# A nanobody against the SRCR domain of lysyl oxidase homolog 3

A phenylalanine flanked by two glycines marks this site on the SRCR domain of human lysyl oxidase homolog 3. It lies in a loop just past a helix, and because glycines have no side chain, a binder can come close to both the ring and the surrounding backbone.

Target sequence: VRLKGGAHPGEGRVEVLKASTWGTVCDRKWDLHAASVVCRELGFGSAREALSGARMGQGMGAIHLSEVRCSGQELSLWKCPHKNITAEDCSHSQDAGVRCN

Starting nanobody: QVQLQESGGGLVQPGGSLRLSCAASGRTISDNNMSWFRQAPGKEREFVAVAHAIGGRTFYADSVQGRFTVSRDDAKNTVYLQMNSLKPEDTAVYYCAILLRDSDGEYDLYWGQGTQVTVSA

Predicted complex (target, then binder):
Amino acid sequence: VRLKGGAHPGEGRVEVLKASTWGTVCDRKWDLHAASVVCRELGFGSAREALSGARMGQGMGAIHLSEVRCSGQELSLWKCPHKNITAEDCSHSQDAGVRCN
Amino acid sequence: QVQLQESGGGLVQPGGSLRLSCAASGRTISDNNMSWFRQAPGKEREFVAVAHAIGGRTFYADSVQGRFTVSRDDAKNTVYLQMNSLKPEDTAVYYCAILLRDSDGEYDLYWGQGTQVTVSA
């Protein structure tokens, strides 16, 4: 997982690696539990905010994940229940982001 | 090129304490978040604690909250993890990590070599 586009460390658009290709996460069901998983995976410790509507900018290319439903205790975003389908009705105007503490 | 060297691991009985140190060289750590992760055999590496560079904020995994304390001494270029009330579940290789900005402008973690902590009767 990586963060793109933020002005500060620990904020940005969430991107995940699938089959050697970076892609974005659709903001459907995106919440603070999922943001916490991302922020811990990157070593920030905790999340302050889950961002929707591409508030950290739109990505390009694939959208790899949708409807990510984390408990908040998962070790990586890929361990959260999710749709493996790249949602055809998601667009990069719906790219998920985080602001870590 | 930064190098991180962990030390202070060892064998300890349940309920005991250890203090880990992570000495950095090749770069000052004053502007960088410093974190601890651990990896038990057969498990994925997991976040333990972080000491933020500015503001002095610290954050902990729920499993260690109240038992572990991370601290930093920027003048000595060193970060510490005080581990109290140790449990067998804390047995792992503990890694120090520094958050750096790479050449593409992305933040990524750079890892030390790890130190073994074993908690057993």
């Amino acid at each position: 997982v990586r963060l793109k586009g933020g002005a500060h460390p620990g904020e940005g658009r969430v991107e995940v690696l699938k089959a050697s290709t970076w892609g974005t996460v659709c903001d459907r069901k995106w919440d603070l539990h999922a943001a916490s998983v991302v922020c811990r995976e990157l070593g920030f410790g905790s999340a302050r905010e889950a961002l929707s509507g591409a508030r950290m900018g739109q990505g390009m290319g694939a959208i790899h994940l949708s409807e990510v439903r984390c408990s908040g205790q998962e070790l990586s975003l890929w361990k959260c229940p999710h749709k493996n389908i790249t949602a055809e009705d998601c667009s990069h105007s719906q790219d998920a982001g985080v602001r870590c503490n | 090129q930064v190098q991180l060297q962990e030390s202070g691991g060892g064998l300890v009985q349940p309920g005991g304490s250890l203090r880990l140190s992570c000495a950095a060289s090749g770069r000052t750590i004053s502007d960088n978040n410093m974190s601890w992760f651990r990896q038990a055999p057969g498990k994925e590496r997991e976040f333990v604690a972080v000491a933020h560079a500015i503001g002095g904020r610290t954050f902990y995994a729920d499993s260690v909250q109240g038992r572990f304390t991370v601290s930093r001494d920027d003048a000595k270029n060193t970060v510490y993890l005080q581990m109290n009330s140790l449990k067998p579940e804390d047995t792992a290789v503990y890694y120090c990590a520094i958050l750096l900005r790479d050449s593409d402008g992305e933040y990524d973690l750079y890892w030390g070599q790890g130190t073994q902590v074993t908690v057993s009767a």

Residues are numbered sequentially along each chain, without an antibody numbering scheme. All structures and binding effects described here are computed predictions, not measurements.

That phenylalanine is the target's F44. The nanobody meets it with CDR2 and CDR3, while framework residues F37 and F47 rest against the neighboring G43. Each design is built on the baseline, the best design so far, and compared with it.

## The F44 loop and its surroundings

The first design makes the change L99F in CDR3, and computed binding drops sharply. The binder's L99 lies against target F44, whereas the variant cannot be placed reliably on the target. Phenylalanine keeps the hydrophobic character, so its larger, rigid ring may be a poor fit for the space.

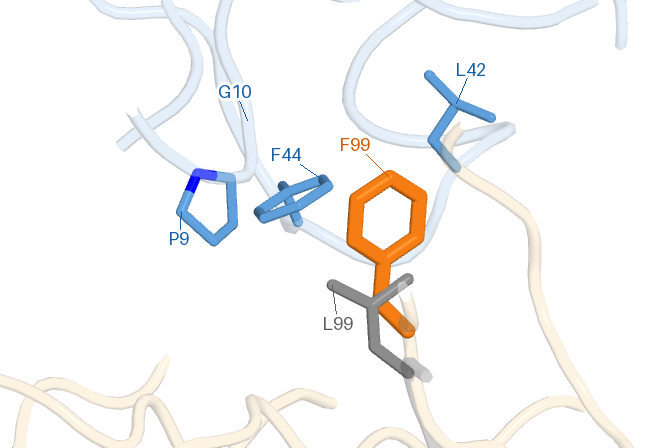
L99F near target P9, L42 and F44, with the old side chain in gray, the new one in orange and target residues in blue. In every panel, a dashed line is a polar contact in that particular model; the text goes by what most predictions agree on, which may be fewer bonds.

Combining R57S in CDR2 with Y107S and L109H in CDR3 gives a poorer predicted binder. In the baseline, R57 grazes target N101, Y107 covers target P9, and L109 meets target L42. The variant has no dependable pose. Polar replacements at 107 and 109 plausibly weaken hydrophobic packing, though no single change can be blamed.

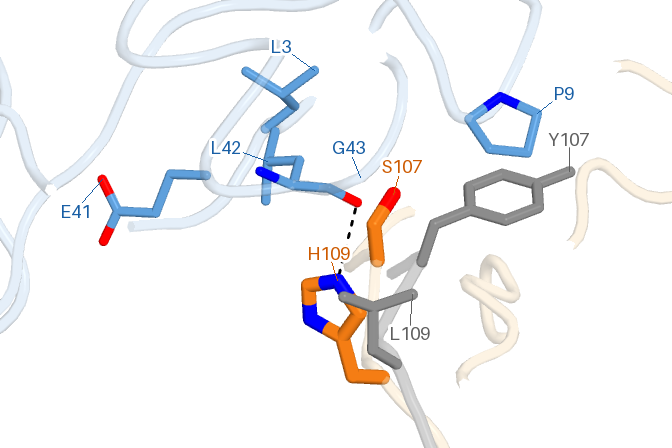
L109H and Y107S near target L3, P9 and L42.

With R57Y, E106R and L109F together, the design underperforms badly in silico. The binder's E106, in CDR3, forms a salt bridge with target K4, and arginine would bring a positive charge toward that lysine. Repulsion is one candidate explanation and crowding at L42 another, but the model settles on no clear arrangement.

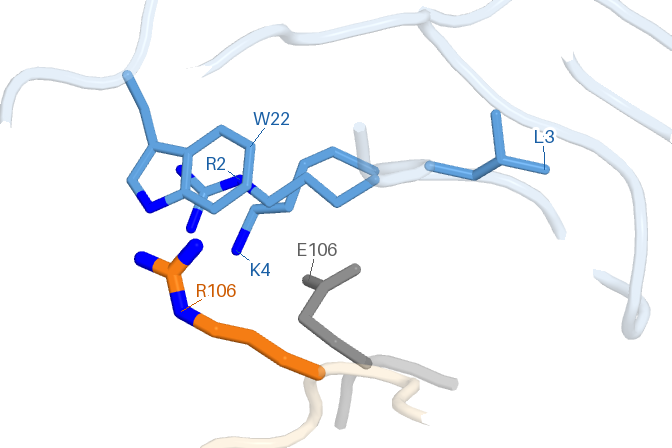
E106R laid onto the earlier design's pose, near target R2, K4 and W22.

F59L, in CDR2, is far inferior by the score. The F59 ring spreads over target G45, S46 and N101, and with leucine the binding mode becomes uncertain. A branched side chain may sit awkwardly on this shallow stretch of loop.

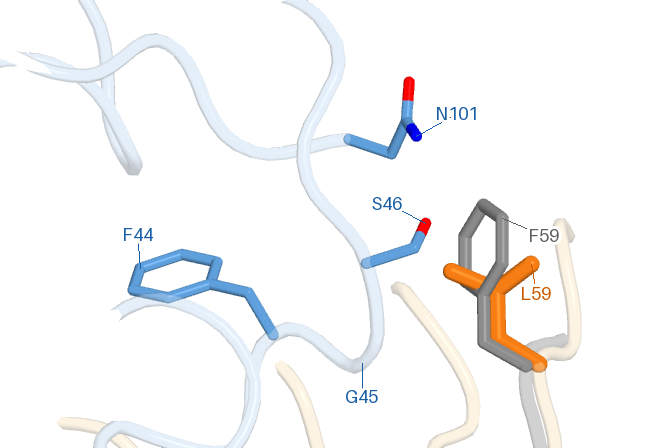
F59L beside target G45, S46 and N101.

Predicted affinity is essentially unchanged by the CDR2 changes V50A and R57L together with Y107W. Alanine at 50 still brushes target G43 and F44, though no longer G45. L57 gives up the faint contact with target N101, and W107 covers P9 as tyrosine did. The combination is tolerated but is not carried forward.

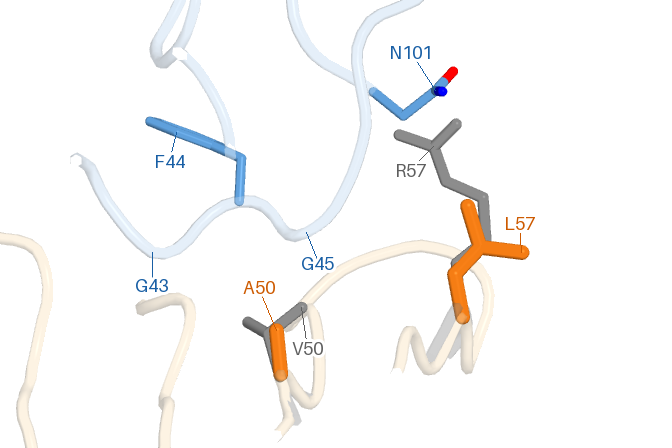
V50A and R57L near target G43, F44, G45 and N101.

## The helix end and the N-terminal strand

L109V makes a much poorer predicted binder. Leucine at 109 contacts target L42 at the end of the helix, and the valine design finds no convincing pose. Valine is a carbon shorter and branches next to the backbone, so it may fail to reach its partner.

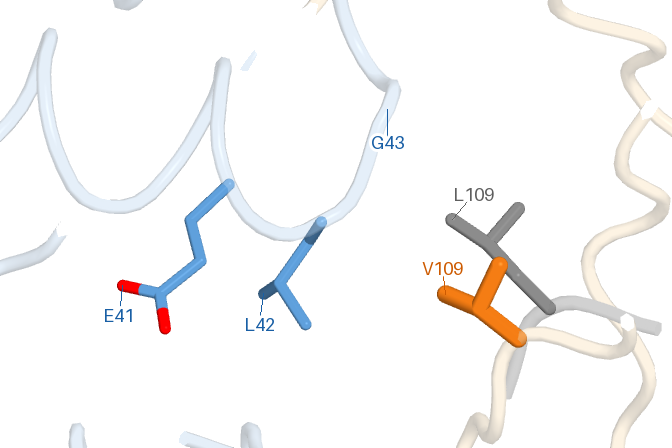
L109V beside target E41, L42 and G43.

The design with H52F in CDR2 and Y107W and D108Q in CDR3 outperforms the baseline in silico. F52 trades histidine's hydrogen bond to the backbone of target F44 for packing on that residue, and stays against N101. W107 keeps P9 and adds a backbone-to-backbone hydrogen bond with target L3. Q108 lightly touches target V1, R2 and W22, where aspartate had no lasting contact.

Elsewhere, the binder's D102 and D104 form salt bridges with target R2, and its E44 reaches target L75. The binder's F59 leaves target N101, and its D62 loses a hydrogen bond to target Q73. A closer fit of CDR3 along the strand may explain the gain, but the credit cannot be divided. All three changes enter the baseline.

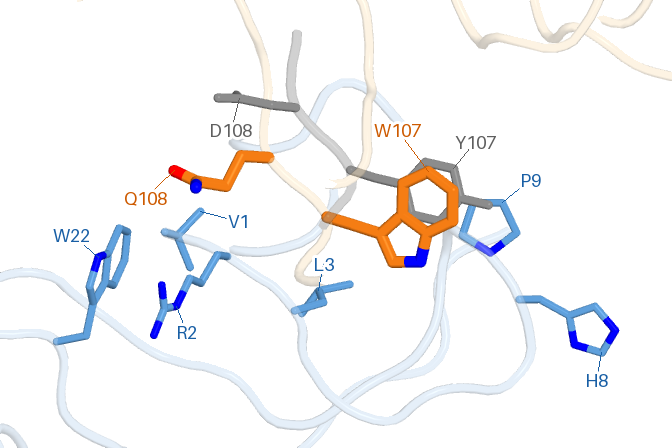
Y107W and D108Q near target V1, R2, L3, P9 and W22.

## CDR2 and CDR1 at the rim

Computed binding falls steeply with R57Q. In the current baseline, R57 donates a hydrogen bond to the backbone of target N101, and the glutamine variant lacks a reliable pose. The shorter, neutral side chain may not sustain that bond. Leucine was tolerated here in an earlier combination, so any need for arginine appears to depend on context.

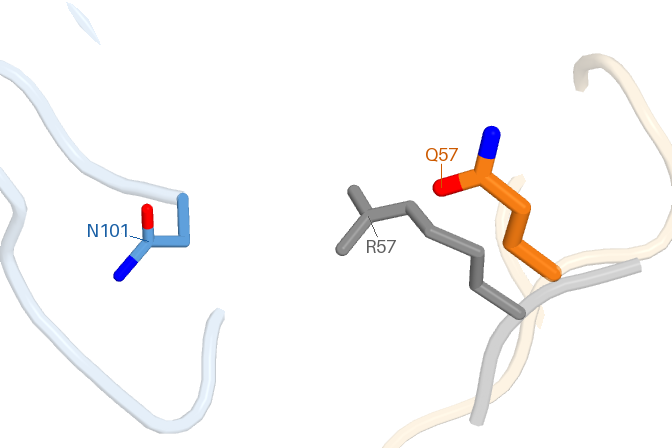
R57Q beside target N101.

N32H, in CDR1, leaves the design about level by the score. Neither asparagine nor histidine holds a contact with the target, which fits the neutral result. The baseline keeps N32.

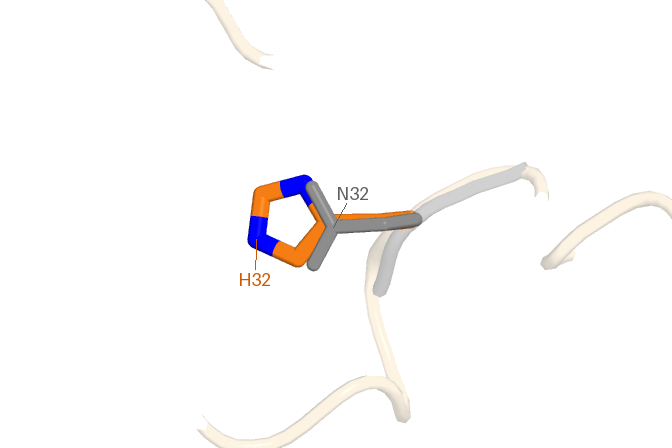
N32H, with no target residue close enough to be drawn.

## The hydrophobic center

Predicted affinity is much lower when V50I, F59P and L109F are combined. The original residues lie against the target's G43, its G45 and S46, and its L42, respectively, and the variant's placement is unresolved. Added bulk at 50 or 109 could crowd the interface, and proline could distort the backbone at 59. These possibilities cannot be separated here.

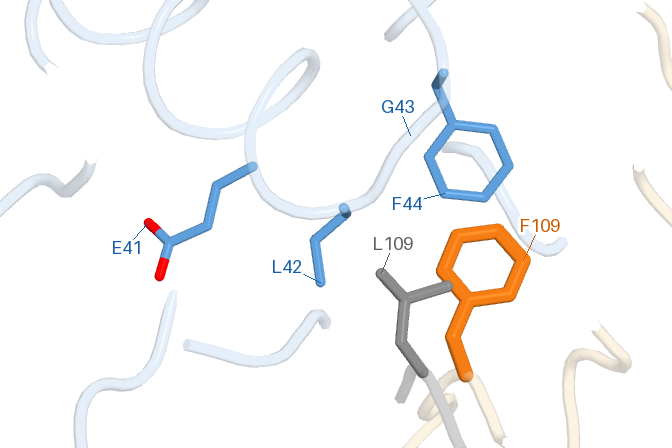
L109F near target E41, L42, G43 and F44.

L99K underperforms by a wide margin in silico. Leucine's contact with target F44 gives way to an ill-defined complex. Lysine would put a charge in a hydrophobic spot, probably at a cost in lost hydration. Together with L99F, this suggests that both shape and nonpolar character matter at 99.

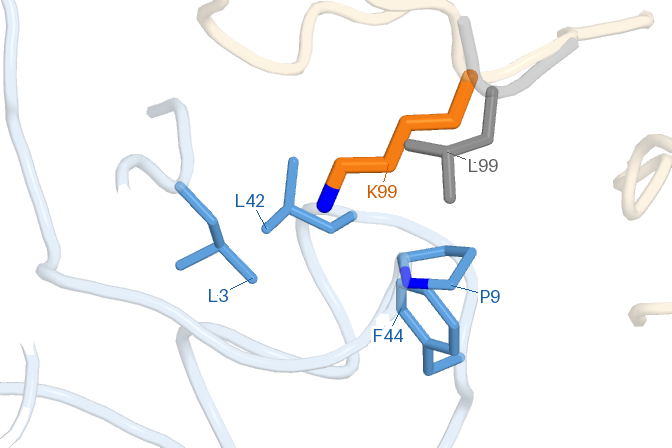
L99K laid onto the earlier design's pose, near target L3, P9, L42 and F44.

With L109I, computed binding goes down. Isoleucine still meets target L42 and the binder's W107 picks up target H8, but D102 and D104 lose their salt bridges to target R2. Moving the branch toward the backbone may shift CDR3, even though the side chain's volume stays the same.

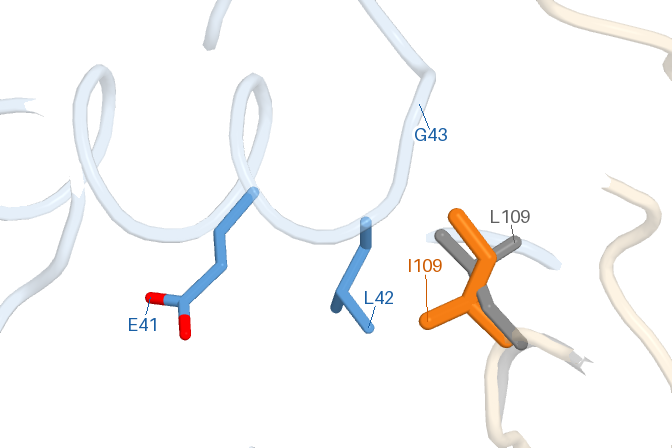
L109I beside target E41, L42 and G43.

L109Y is greatly inferior by the score. The leucine that meets target L42 becomes a large ring with a hydroxyl group, and no trustworthy pose emerges. Smaller, differently branched and aromatic replacements have all fared worse, suggesting a space closely matched to leucine.

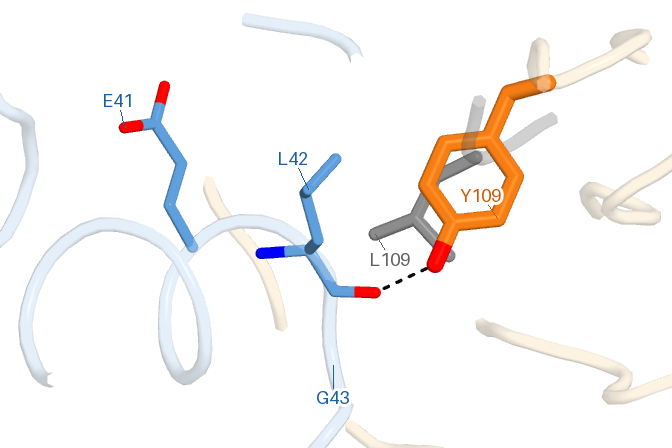
L109Y next to target E41, L42 and G43.

## CDR3 along R2, K4 and W22

Making F52I, F59A and E106D together leaves predicted affinity about where it was. I52 keeps target F44 but loses N101, and A59 only skims target G45. The baseline's E106 bridges to target K4 and lies near the like-charged target E15, whereas D106 bridges to both R2 and K4.

The binder's R101 gains a hydrogen bond to the backbone of target G6. W107 packs on target H8 and hydrogen-bonds to its backbone, while D102 and D104 let go of R2. Gains in CDR3 may offset losses in CDR2, and evidently a ring at 59 is not always required. The baseline stays.

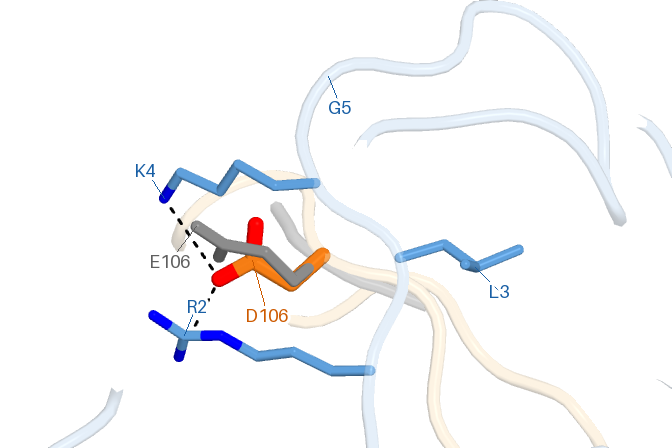
E106D near target R2, L3, K4 and G5.

Q108M yields a better predicted binder. Where glutamine made only glancing contacts, methionine packs against target R2 and W22. Its flexible, nonpolar side chain probably suits the tryptophan ring and the hydrocarbon part of the arginine. The gain comes despite the loss of the D102 and D104 salt bridges to R2, so those bridges alone do not decide the outcome. M108 joins the baseline.

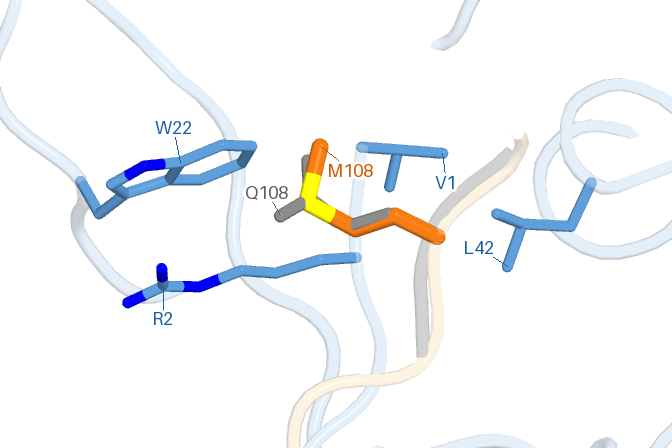
Q108M near target V1, R2, W22 and L42.

E106G sends computed binding sharply up. In this baseline, E106 packs on and forms salt bridges with target R2 and K4, whereas glycine only brushes R2, L3 and K4. However, the binder's D102 and D104 regain their bridges to R2, and D104 adds a backbone hydrogen bond to K4. Removing the side chain may give the loop the room and flexibility to bring these aspartates into place. A residue with attractive contacts of its own can still hinder its neighbors. G106 is kept.

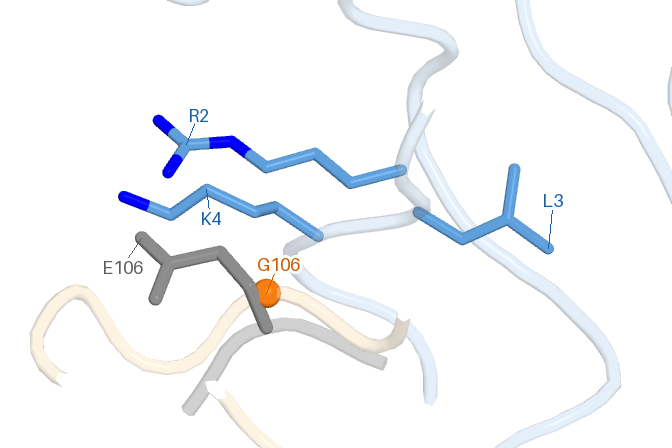
E106G near target R2, L3 and K4.

## The whole interface

The best design overall carries H52F, E106G, Y107W and D108M, the last reached by way of glutamine. It far outperforms the starting nanobody in silico, and its interface is modelled with confidence.

Final nanobody: QVQLQESGGGLVQPGGSLRLSCAASGRTISDNNMSWFRQAPGKEREFVAVAFAIGGRTFYADSVQGRFTVSRDDAKNTVYLQMNSLKPEDTAVYYCAILLRDSDGGWMLYWGQGTQVTVSA

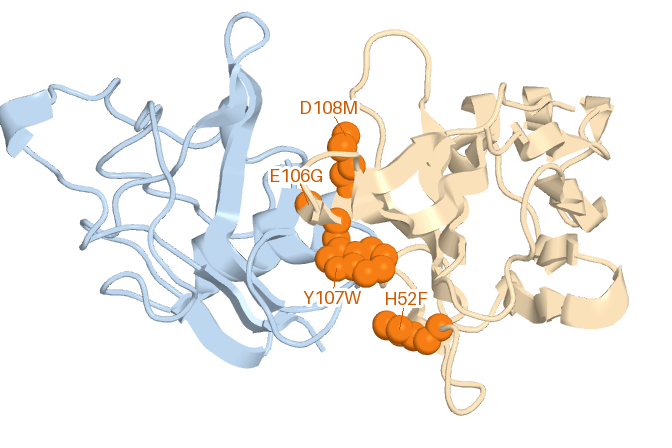
The final complex, with the target in pale blue, the binder in pale orange and side chains that differ from the start as orange spheres.

The predictions favor a closely fitted hydrophobic center, with leucine at binder position 99 against target F44 and leucine at 109 against target L42. Around it, the binder's F37, F47, V50, F52 and F59 cover the target from R40 to S46, and its E44 and E46 rest on target L75. These framework contacts were never varied, and F52 and W107 were adopted only as part of a group.

Along the target's N-terminal strand, the predictions favor an aromatic residue at binder position 107 over P9 and a flexible nonpolar one at 108 against R2 and W22. They also favor glycine at 106, which leaves the binder's D102 and D104 to pair with target R2.

They argue against a ring or a positive charge at 99, and against every replacement tried at 109. Leucine at 59 and glutamine at 57 are also best avoided, although both positions accept other residues in some combinations.